# Reading a nanobody interface on an NTF2-family protein, one step at a time

A glutamate on a strand is the residue to watch at this site. It is a negatively charged side chain among greasy methionines and phenylalanines, with other acids close by, so a binder has to satisfy both charge and oil. The target is a nuclear transport factor 2 (NTF2) family protein from an Armatimonadota bacterium, and the binder is a nanobody, a single antibody domain that grips mainly through three loops, CDR1, CDR2 and CDR3.

Target sequence: MTTQEIAVTLVELCRAGKLDEAYPTLFADNAVHIEGTGEVTTGLSAILANAEAFDAETAVSDVTVQGPFVHGDQFALHYAMTMTTKATGASMPFAEVALYEVSNGKIVSEKFLYGVG

Starting nanobody: EVQLVESGGGLVQPGGSLRLSCAASGRTFGLLESGWFRQAPGKGRELVASINAAGTSTYYPDSVEGRFTISRDNAKRMVYLQMNSLRAEDTAVYYCAALQILSIGNSRRYWGQGTQVTVSS

Computed backbone of the complex, before any changes:
């Protein structure tokens, strides 16, 4: 898949609420996840484990995705959503930019940019 | 990373009051959803109060509602738990906690070391 095909497919899956299908389909097994804090999670298995732990405590709704913004082997998306703590029902808005790198037809890096406050 | 340190625990008679404090520090500390959990001997850790980052919304389970009040002072990086009308069943180790939402599908929970509260006649 080209970088543009990957980017369009990821947007479609995110808008459909199917991010769990995106990881095994579009990501390399050795992909890295880089937080806005700089912390790195290496490997698709570890990335999926983090997502499962998040989903156990938090529900995501009202997802909007802007993009893709493609340049060469990289692209960016903007996400906006509502996050709800399952135990309390408390909700908050959340938004972030994601930067993706593609190599050999797979996403090898995802980096998230967000502000606090 | 965020570090949390609790204080204010102790021994109190039934019907009495205590105020717990939680000091937050750390290079990556921002305003976080915060809360208090407790763990009685032989039991799991349970939520007793939470407060959003702005301090405008709180939550309490039925077991403590009306008796416990969570508050925060973001300028001082402090979270407080005022516990009134204490009962023997409130005896537990109380933990300050904070939840950092990082990115979609990733979060981190921080815990303090705990402070003992004992309600005994």
């Amino acid at each position: 898949m080209t970088t543009q095909e990957i980017a369009v497919t990821l947007v479609e899956l995110c808008r459909a609420g199917k991010l769990d299908e995106a990881y095994p389909t579009l990501f390399a097994d050795n992909a890295v996840h880089i937080e806005g804090t700089g912390e790195v999670t290496t490997g698709l298995s570890a990335i999926l484990a983090n997502a499962e732990a998040f989903d156990a405590e938090t529900a995501v709704s009202d997802v909007t995705v802007q993009g893709p913004f493609v340049h060469g082997d990289q692209f960016a998306l903007h996400y906006a959503m509502t996050m709800t703590t399952k135990a309390t029902g408390a909700s908050m808005p959340f938004a972030e930019v994601a930067l993706y790198e593609v190599s050999n037809g797979k996403i090898v890096s995802e980096k998230f940019l967000y502000g606090v406050g | 990373e965020v570090q949390l340190v609790e204080s204010g625990g102790g021994l109190v008679q039934p019907g009495g009051s205590l105020r717990l404090s939680c000091a937050a520090s750390g290079r990556t500390f921002g305003l976080l959803e915060s809360g208090w959990f407790r763990q009685a001997p032989g039991k799991g850790r349970e939520l007793v109060a939470s407060i959003n980052a702005a301090g405008t919304s709180t939550y309490y389970p039925d077991s403590v509602e009306g008796r416990f009040t969570i508050s925060r002072d973001n300028a001082k990086r402090m979270v407080y738990l005022q516990m009134n009308s204490l009962r023997a069943e409130d005896t537990a180790v109380y933990y300050c906690a904070a939840l950092q939402i990082l990115s979609i599908g990733n979060s981190r929970r921080y815990w303090g070391q705990g402070t003992q509260v004992t309600v005994s006649s």

Residues are numbered sequentially along each chain as shown. The glutamate above is the target's Glu35. Its site also includes the acids Glu39, Glu57 and Glu96, the greasy Met81, Met83, Phe94 and Phe112, and a polar edge with Thr85, Thr88 and Ser91.

Every pose and every verdict below is computed by a model, not measured at the bench. Whether any of these designs really binds is unknown.

Each step makes its swaps on the current lead, the best design so far. At the outset that is the starting nanobody, for which the model finds no reliable placement on the target, so its contacts can't be listed.

## 1. Ser103→Tyr and Gly105→Trp

Problem: Would swapping the current lead for the Ser103→Tyr, Gly105→Trp variant improve our predicted hit against the target? Both residues sit in CDR3. One small polar side chain and one glycine, which has no side chain at all, give way to two large aromatics. What the old pair touched is unknown.

Solution: No, a predicted setback. The variant ranks worse, and the model still can't place it reliably. Two bulky rings may simply be too much for this stretch of loop, though that is an inference, and the two swaps can't be told apart. The starting design remains the current lead.

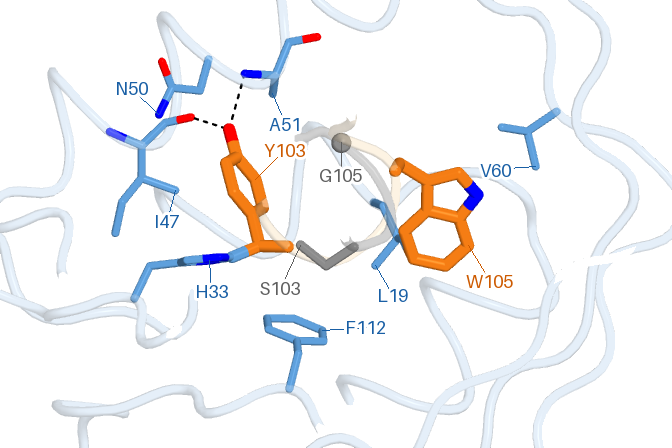
Ser103→Tyr and Gly105→Trp, with the old side chains in gray, the new ones in orange and target residues including His33, Asn50, Ala51 and Phe112 in blue. Only one of the repeated predictions is pictured each time, with dashes for its possible hydrogen bonds; the discussion ignores those that don't recur across predictions.

## 2. Leu102→Arg and Arg109→Ser

Problem: Does the pair Leu102→Arg and Arg109→Ser undermine what the current lead already does well against the target? Both positions are in CDR3. The first swap turns a greasy residue into a positively charged one, and the second removes a positive charge further along. Again, no dependable contacts are known for the old residues.

Solution: Yes, the prediction is that it undermines it. The variant ranks worse and also lacks a trustworthy pose. Giving up arginine's charge at 109 may hurt against a site this acidic, but the step doesn't separate that from the change at 102. Neither swap is kept.

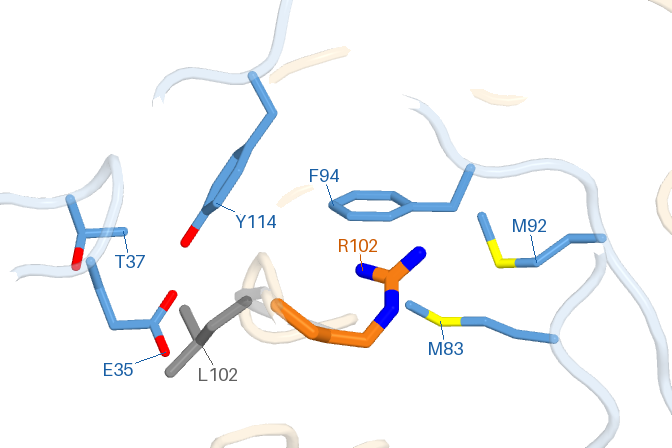
Leu102→Arg, with target residues Glu35, Thr37, Met83, Met92, Phe94 and Tyr114.

## 3. Leu32→Ile and Thr56→Gly

Problem: Any predicted binding penalty from Leu32→Ile with Thr56→Gly? Position 32 is in CDR1, where leucine becomes its close relative isoleucine. Position 56 is in CDR2, where threonine loses its whole side chain. The contacts of both old residues are still unknown.

Solution: None; it's a predicted bonus. The variant ranks better, and the model now commits to a pose. In it, Ile32 rests against the target's Met83, Thr85, Ala90, Ser91 and Met92, while Gly56 has no lasting contact. Isoleucine is branched closer to the backbone than leucine, which may suit this patch better, but the glycine could have contributed too. Both swaps carry forward, and this is the new current lead.

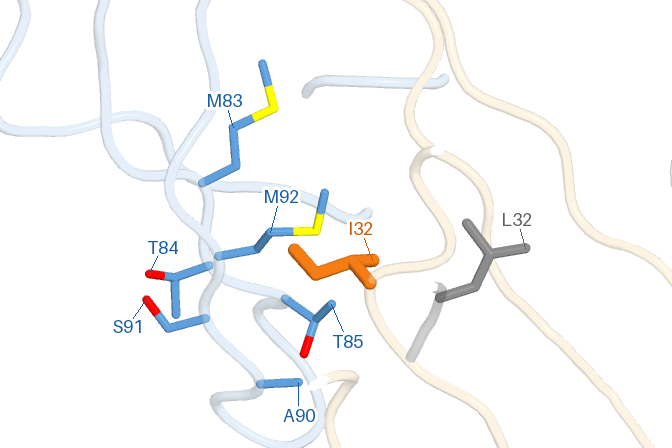
Leu32→Ile, the old binder laid onto the new pose, with target residues Met83, Thr84, Thr85, Ala90, Ser91 and Met92.

## 4. Ile32→Leu and Gly105→Arg

Problem: If Ile32→Leu and Gly105→Arg were made together, would you call the result a stronger or weaker predicted binder? The first swap restores the original leucine in CDR1, giving up the isoleucine that lies along Met83, Thr85, Ala90, Ser91 and Met92. The second puts a long charged side chain on a CDR3 glycine whose backbone hydrogen bonds to the backbone of the target's Ala51.

Solution: Weaker, by prediction. The variant ranks worse and the reliable pose disappears. A long arginine may crowd a spot where the two backbones come close, though the leucine could equally share the blame. The current lead stands.

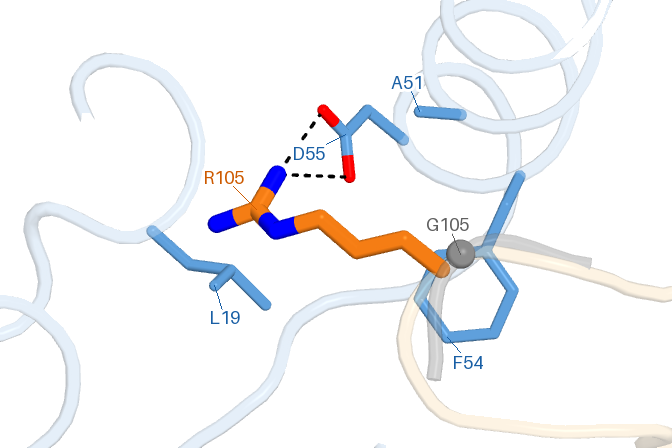
Gly105→Arg, with target residues Leu19, Ala51, Phe54 and Asp55.

## 5. Ile101→Pro and Asn106→Glu

Problem: Does the pair Ile101→Pro and Asn106→Glu sacrifice predicted binding strength? In CDR3, Ile101 is buried against the target's Phe54, Met83 and Phe94. Asn106, in the same loop, hydrogen bonds to Glu35 and lies against it.

Solution: Yes, predicted strength is sacrificed, and heavily: the variant ranks far worse, with no dependable pose left. The new glutamate would put a negative charge beside the target's own Glu35, where the two should repel. That is a likely reason, not a proven one, since the proline arrived at the same time. Both swaps are dropped.

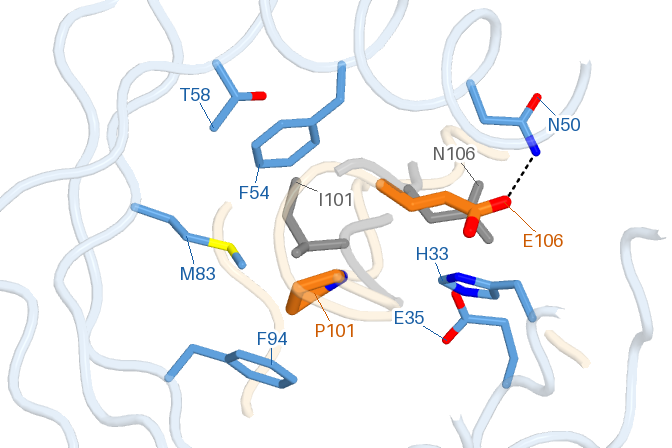
Asn106→Glu and Ile101→Pro, with target residues His33, Glu35, Phe54, Met83 and Phe94.

## 6. Ile32→Ala and Ile101→Val

Problem: Would swapping the current lead for the Ile32→Ala, Ile101→Val variant improve the predicted hit? Both swaps trim greasy side chains. Ile32 in CDR1 covers Met83, Thr85, Ala90, Ser91 and Met92, and Ile101 in CDR3 fills space against Phe54, Met83 and Phe94.

Solution: No, a predicted setback. The variant ranks worse, and the model can no longer settle on a pose. Smaller side chains bury less greasy surface, which probably costs something here, although the step doesn't say which trim matters more. The current lead keeps both isoleucines.

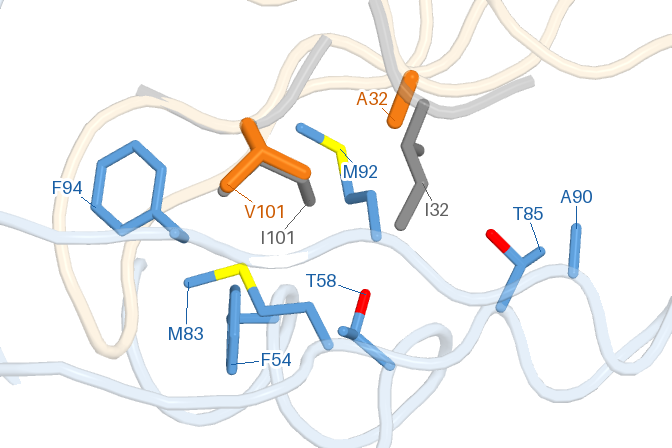
Ile32→Ala and Ile101→Val, with target residues Phe54, Met83, Thr85, Met92 and Phe94.

## 7. Gly30→Ser and Leu99→Pro

Problem: Does Gly30→Ser with Leu99→Pro undermine what the current lead is predicted to do well? Neither old residue does much at the interface. Gly30 in CDR1 only grazes the target's Met92, and Leu99, near the start of CDR3, lightly brushes Glu57, Thr58 and Thr85.

Solution: Yes, it is predicted to undermine it badly. The variant ranks far worse and loses its reliable pose. So large a drop from such light contacts hints at loop shape: proline stiffens a backbone and may pull CDR3 out of place. The serine can't be cleared, however. Neither swap goes forward.

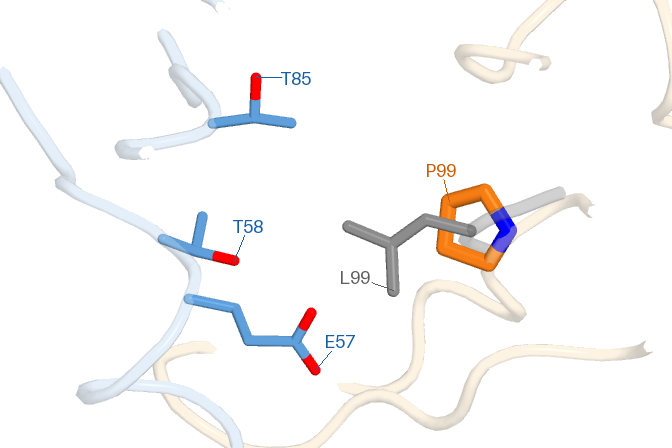
Leu99→Pro, the variant laid onto the earlier design's pose, with target residues Glu57, Thr58 and Thr85.

## 8. Phe29→Leu and Leu99→Tyr

Problem: Any predicted binding penalty from Phe29→Leu plus Leu99→Tyr? Phe29, in CDR1, leans on the target's Thr37, Tyr114 and Val116. Leu99 in CDR3 has only its light touch on Glu57, Thr58 and Thr85.

Solution: None; it's a predicted bonus, and the variant ranks better. Leu29 now sits against Gly115 and Val116. Tyr99 does more than the old leucine, lying against Glu57 and Thr85 and hydrogen bonding to Thr58. Nearby, the binder's Ile104 gains contact with Leu19 but gives up packing on Tyr79 and Glu96. Tyrosine's mix of ring and hydroxyl plausibly suits this polar corner, though Leu29 may deserve some credit. Both swaps join the current lead.

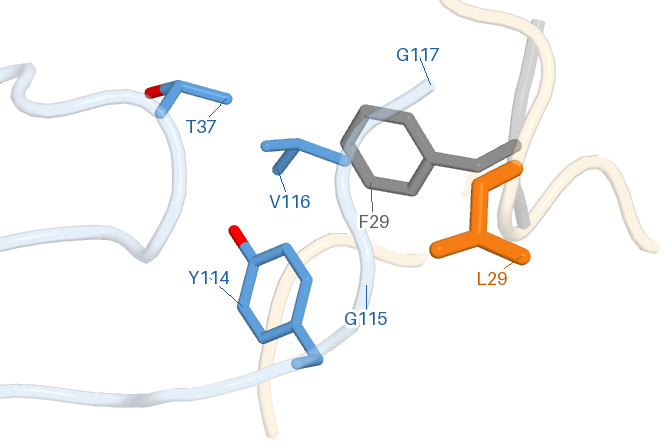
Phe29→Leu, with target residues Thr37, Tyr114, Gly115, Val116 and Gly117.

## 9. Ala53→Gly and Gln100→Phe

Problem: If Ala53→Gly and Gln100→Phe were made, would you call the result a stronger or weaker predicted binder? Ala53 is in CDR2 and Gln100 in CDR3, and neither has a steady contact with the target.

Solution: Stronger, and by a wide margin in the prediction: the variant ranks far better. Yet Gly53 and Phe100 don't hold on to the target either. The shifts are elsewhere in the binder. Leu29 picks up Tyr114 and Ile101 picks up Met92, while Arg27 lets go of Thr37, and both Leu102 and Asn106 lose packing on Glu35. These modest trades don't explain so large a gain, and the two swaps can't be separated. Both are kept in the new current lead.

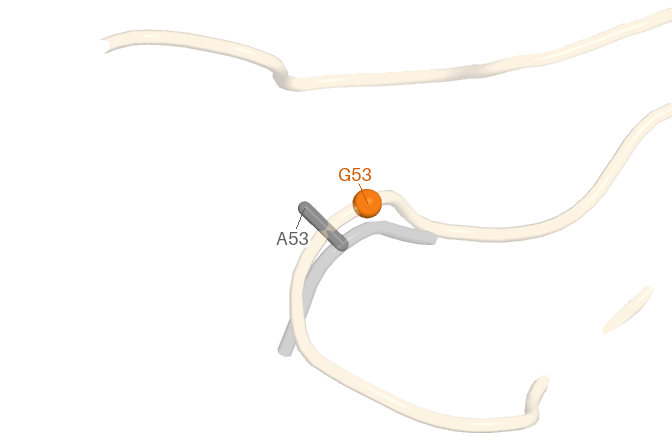
Ala53→Gly, with no target residue close enough to be drawn.

## 10. Tyr99→Asn and Leu102→Met

Problem: Does Tyr99→Asn with Leu102→Met sacrifice predicted binding strength? Tyr99 lies against Glu57 and Thr85 and hydrogen bonds to Thr58. Leu102, also in CDR3, makes only faint contact with Glu35, Phe94, Glu96 and Tyr114.

Solution: Yes, predicted strength is sacrificed. The variant ranks far worse and has no trustworthy pose. Asparagine is polar but lacks tyrosine's broad ring, a likely part of the loss, while the methionine's share is unknown. The current lead is unchanged.

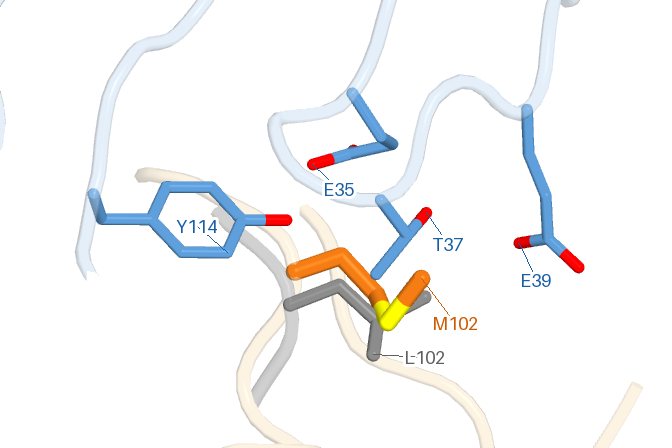
Leu102→Met, with target residues Glu35, Thr37, Glu39 and Tyr114.

## 11. Gly30→Thr and Arg109→Asn

Problem: Would swapping the current lead for the Gly30→Thr, Arg109→Asn variant improve the predicted hit? Gly30 in CDR1 just skims Met92. Arg109, late in CDR3, forms a salt bridge, a pairing of opposite charges, with the target's Glu57.

Solution: No, a severe predicted setback. The variant ranks far worse and its pose is no longer dependable. Asparagine carries no charge, so it can't replace the salt bridge. That probably matters, though the added threonine may contribute. Arg109 and Gly30 both stay.

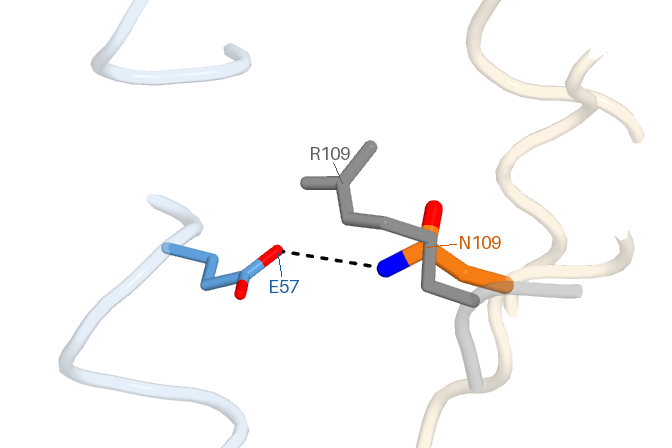
Arg109→Asn, with target residue Glu57.

## 12. Arg27→Phe and Asn106→Trp

Problem: Does Arg27→Phe with Asn106→Trp undermine what the current lead is predicted to do well? Arg27, at the edge of CDR1, has slight contact with the target's Thr37 and Tyr114. Asn106 in CDR3 holds its hydrogen bond to Glu35.

Solution: Yes, the prediction says it does, and strongly. The variant ranks far worse, without a reliable pose. Tryptophan is much larger than asparagine and may not fit beside Glu35, but the loss of Arg27 is tangled up in the same result. The current lead holds.

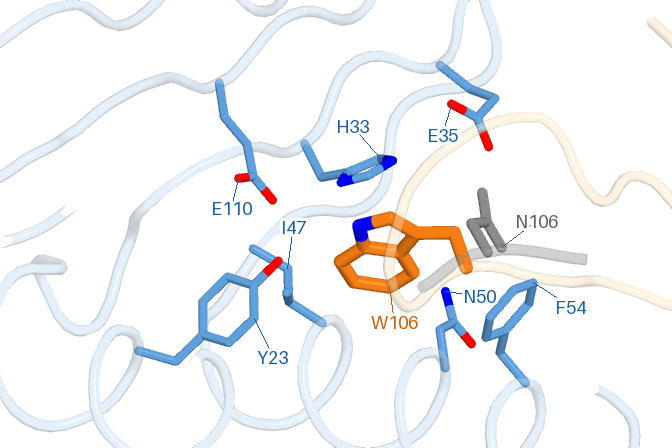
Asn106→Trp, with target residues including His33, Glu35, Asn50, Phe54 and Glu110.

## 13. Tyr99→Gln and Ile104→Leu

Problem: Any predicted binding penalty from Tyr99→Gln and Ile104→Leu? Tyr99 has its contacts with Glu57 and Thr85 and its hydrogen bond to Thr58. Ile104, also in CDR3, sits against Met81 and Glu96, and its backbone hydrogen bonds to Glu96.

Solution: Yes, a large one: the variant ranks far worse, although the model still places it. Gln99 hydrogen bonds to Thr85 instead. Leu104 keeps the backbone bond to Glu96 and now meets Leu19, Tyr79 and Met81. CDR1 gains contacts with Val116, but Leu29 loses Tyr114, Ile32 loses Thr85 and Ile101 loses Phe54. Glutamine has no ring to lay against Glu57, a plausible part of the cost. Neither swap is adopted.

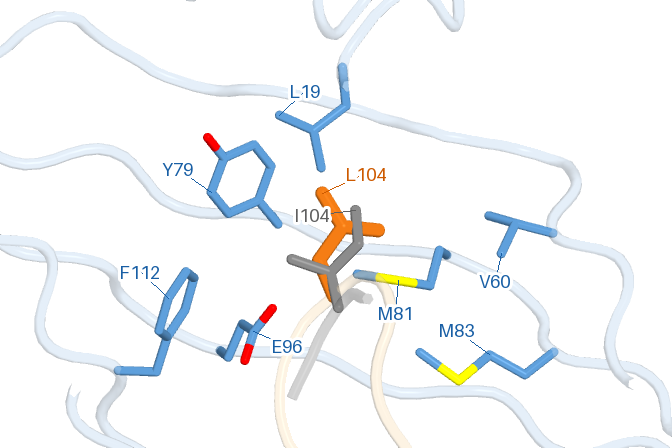
Ile104→Leu, with target residues including Leu19, Tyr79, Met81, Glu96 and Phe112.

## 14. Ile32→Leu and Tyr99→Leu

Problem: If Ile32→Leu and Tyr99→Leu were made, would you call the result a stronger or weaker predicted binder? Both swaps bring back starting residues. In the current lead, Ile32 covers Met83, Thr85, Ala90 and Met92, while Tyr99 works on Glu57, Thr85 and Thr58.

Solution: Weaker, by prediction, with a worse rank. Leu32 reaches only Ser91 and Met92, and Leu99 merely skims Glu57 and Thr85. Glu33 of the binder gains a hydrogen bond to Thr85 and Leu102 gains contact with Glu35, but Ile101 loses Phe54 and Met92. Leucine's side chain can't hydrogen bond to Thr58, which likely accounts for some of the drop. The current lead remains.

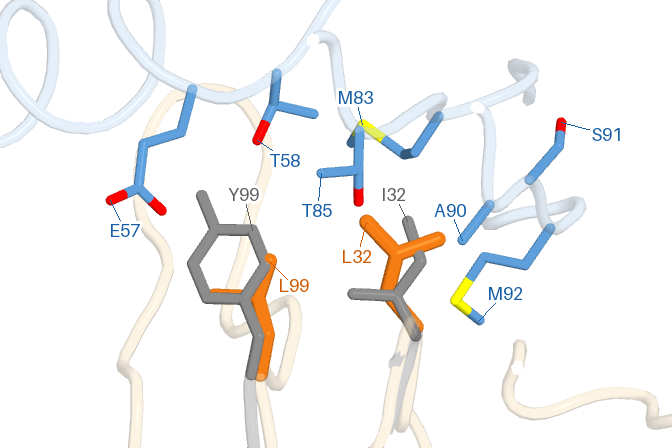
Ile32→Leu and Tyr99→Leu, with target residues including Glu57, Thr58, Met83, Thr85 and Met92.

## 15. Asn52→Asp and Ala54→Gly

Problem: Does Asn52→Asp with Ala54→Gly sacrifice predicted binding strength? Both are in CDR2. The side chain of Asn52 hydrogen bonds to the backbone of the target's Ser91, and Ala54 has no steady partner.

Solution: No, predicted strength is preserved, and the variant ranks about the same. Asp52 gives up the hydrogen bond and rests against Ala90, while Gly54 still touches nothing lastingly. Glu33 shifts its packing from Thr88 to Thr85. The contacts don't show why losing a hydrogen bond costs so little. With no gain to bank, the current lead stays as it is.

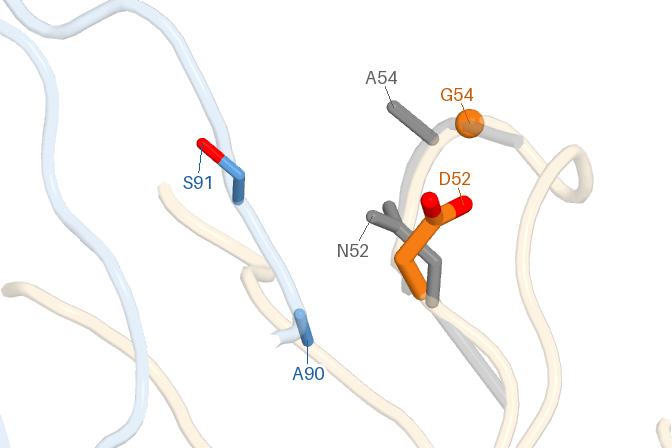
Asn52→Asp and Ala54→Gly, with target residues Ala90 and Ser91.

## 16. Ile32→Leu and Arg109→Tyr

Problem: Would swapping the current lead for the Ile32→Leu, Arg109→Tyr variant improve the predicted hit? Ile32 fills its CDR1 patch over Met83, Thr85, Ala90 and Met92, and Arg109 keeps its salt bridge to Glu57.

Solution: No, a large predicted setback. The variant ranks far worse and the pose falls apart. Tyrosine is sizeable and polar but has no positive charge for Glu57, so the lost salt bridge is a likely factor alongside the leucine. Both original residues stay in the current lead.

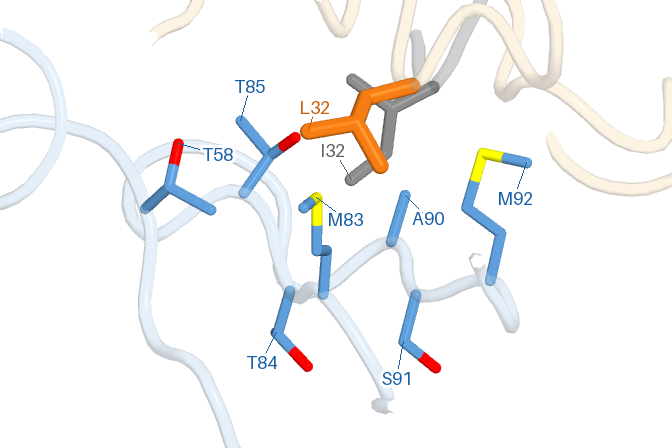
Ile32→Leu, with target residues including Met83, Thr85, Ala90, Ser91 and Met92.

## 17. Glu33→Leu and Asn106→Tyr

Problem: Does Glu33→Leu with Asn106→Tyr undermine what the current lead is predicted to do well? Glu33 in CDR1 hydrogen bonds to the target's Thr88 and lies against Thr88 and Ala90. Asn106 still holds its hydrogen bond to Glu35.

Solution: Yes, it is predicted to undermine it severely. The variant ranks far worse and has no dependable pose. Leucine's side chain can't hydrogen bond to Thr88, which may explain part of the loss, while the bulkier tyrosine at 106 may explain the rest. Neither swap is kept.

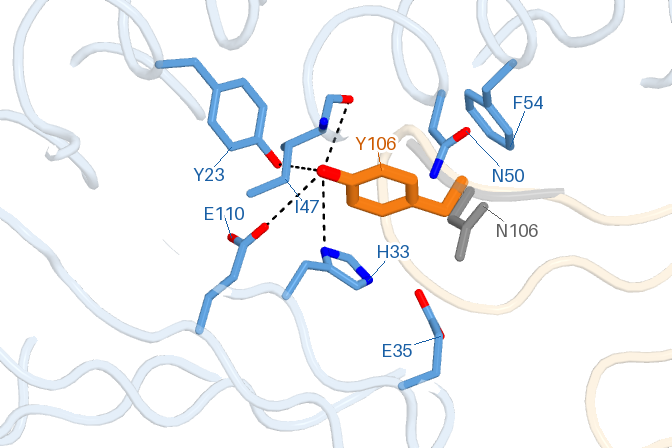
Asn106→Tyr, with target residues including His33, Glu35, Asn50, Phe54 and Glu110.

## The final design

The overall best is the design from step 9. It differs from the start by Phe29→Leu, Leu32→Ile, Ala53→Gly, Thr56→Gly, Leu99→Tyr and Gln100→Phe, and it is predicted to be far better than the start, with a confident modelled interface.

Final nanobody: EVQLVESGGGLVQPGGSLRLSCAASGRTLGLIESGWFRQAPGKGRELVASINGAGGSTYYPDSVEGRFTISRDNAKRMVYLQMNSLRAEDTAVYYCAAYFILSIGNSRRYWGQGTQVTVSS

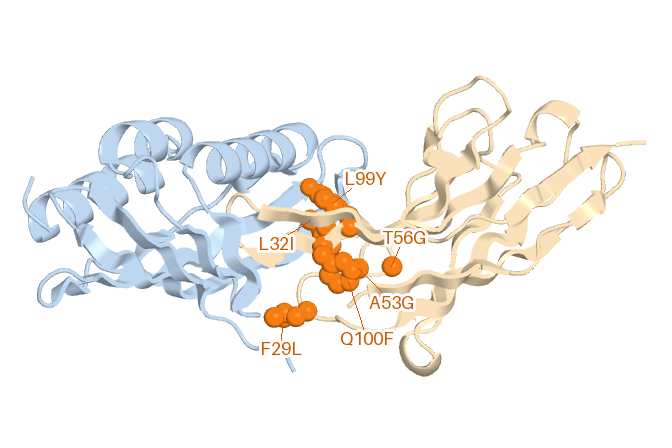
The whole final complex, with the target in pale blue, the binder in pale orange and the side chains that differ from the start as orange spheres.

## What this target wants from a binder

The predictions favor a greasy core with polar and charged contacts around it. In CDR1, position 32 wants isoleucine over Met83, Thr85, Ala90 and Met92. Every variant with leucine or alanine there ranks worse, though always with a second swap alongside. In CDR3, Ile101 fills the space by Phe54, Met83, Met92 and Phe94, and neither proline nor valine holds up in the pairs tried.

Position 99 favors tyrosine, which offers both a ring and a hydroxyl to Glu57, Thr85 and Thr58. Leucine, asparagine and glutamine all trail it, again in paired swaps.

The target's acids call for matching partners. Arg109 pairs with Glu57, and the uncharged serine, asparagine and tyrosine all fare worse. Arg108 pairs with Glu39 in the final model, but no step tests it. Beside Glu35, a modest, neutral asparagine at 106 looks best: glutamate, tryptophan and tyrosine each accompany a large predicted loss. Ser103 also hydrogen bonds to Glu35 and to His33.

The predictions also favor keeping Gly105 small where its backbone meets Ala51, leaving Gly30 alone, and keeping Glu33 near Thr88. Position 52 seems more forgiving. Finally, Gly53 and Phe100 are a reminder to stay humble: they arrive with the largest gain, yet neither visibly holds the target, and the contacts don't say why.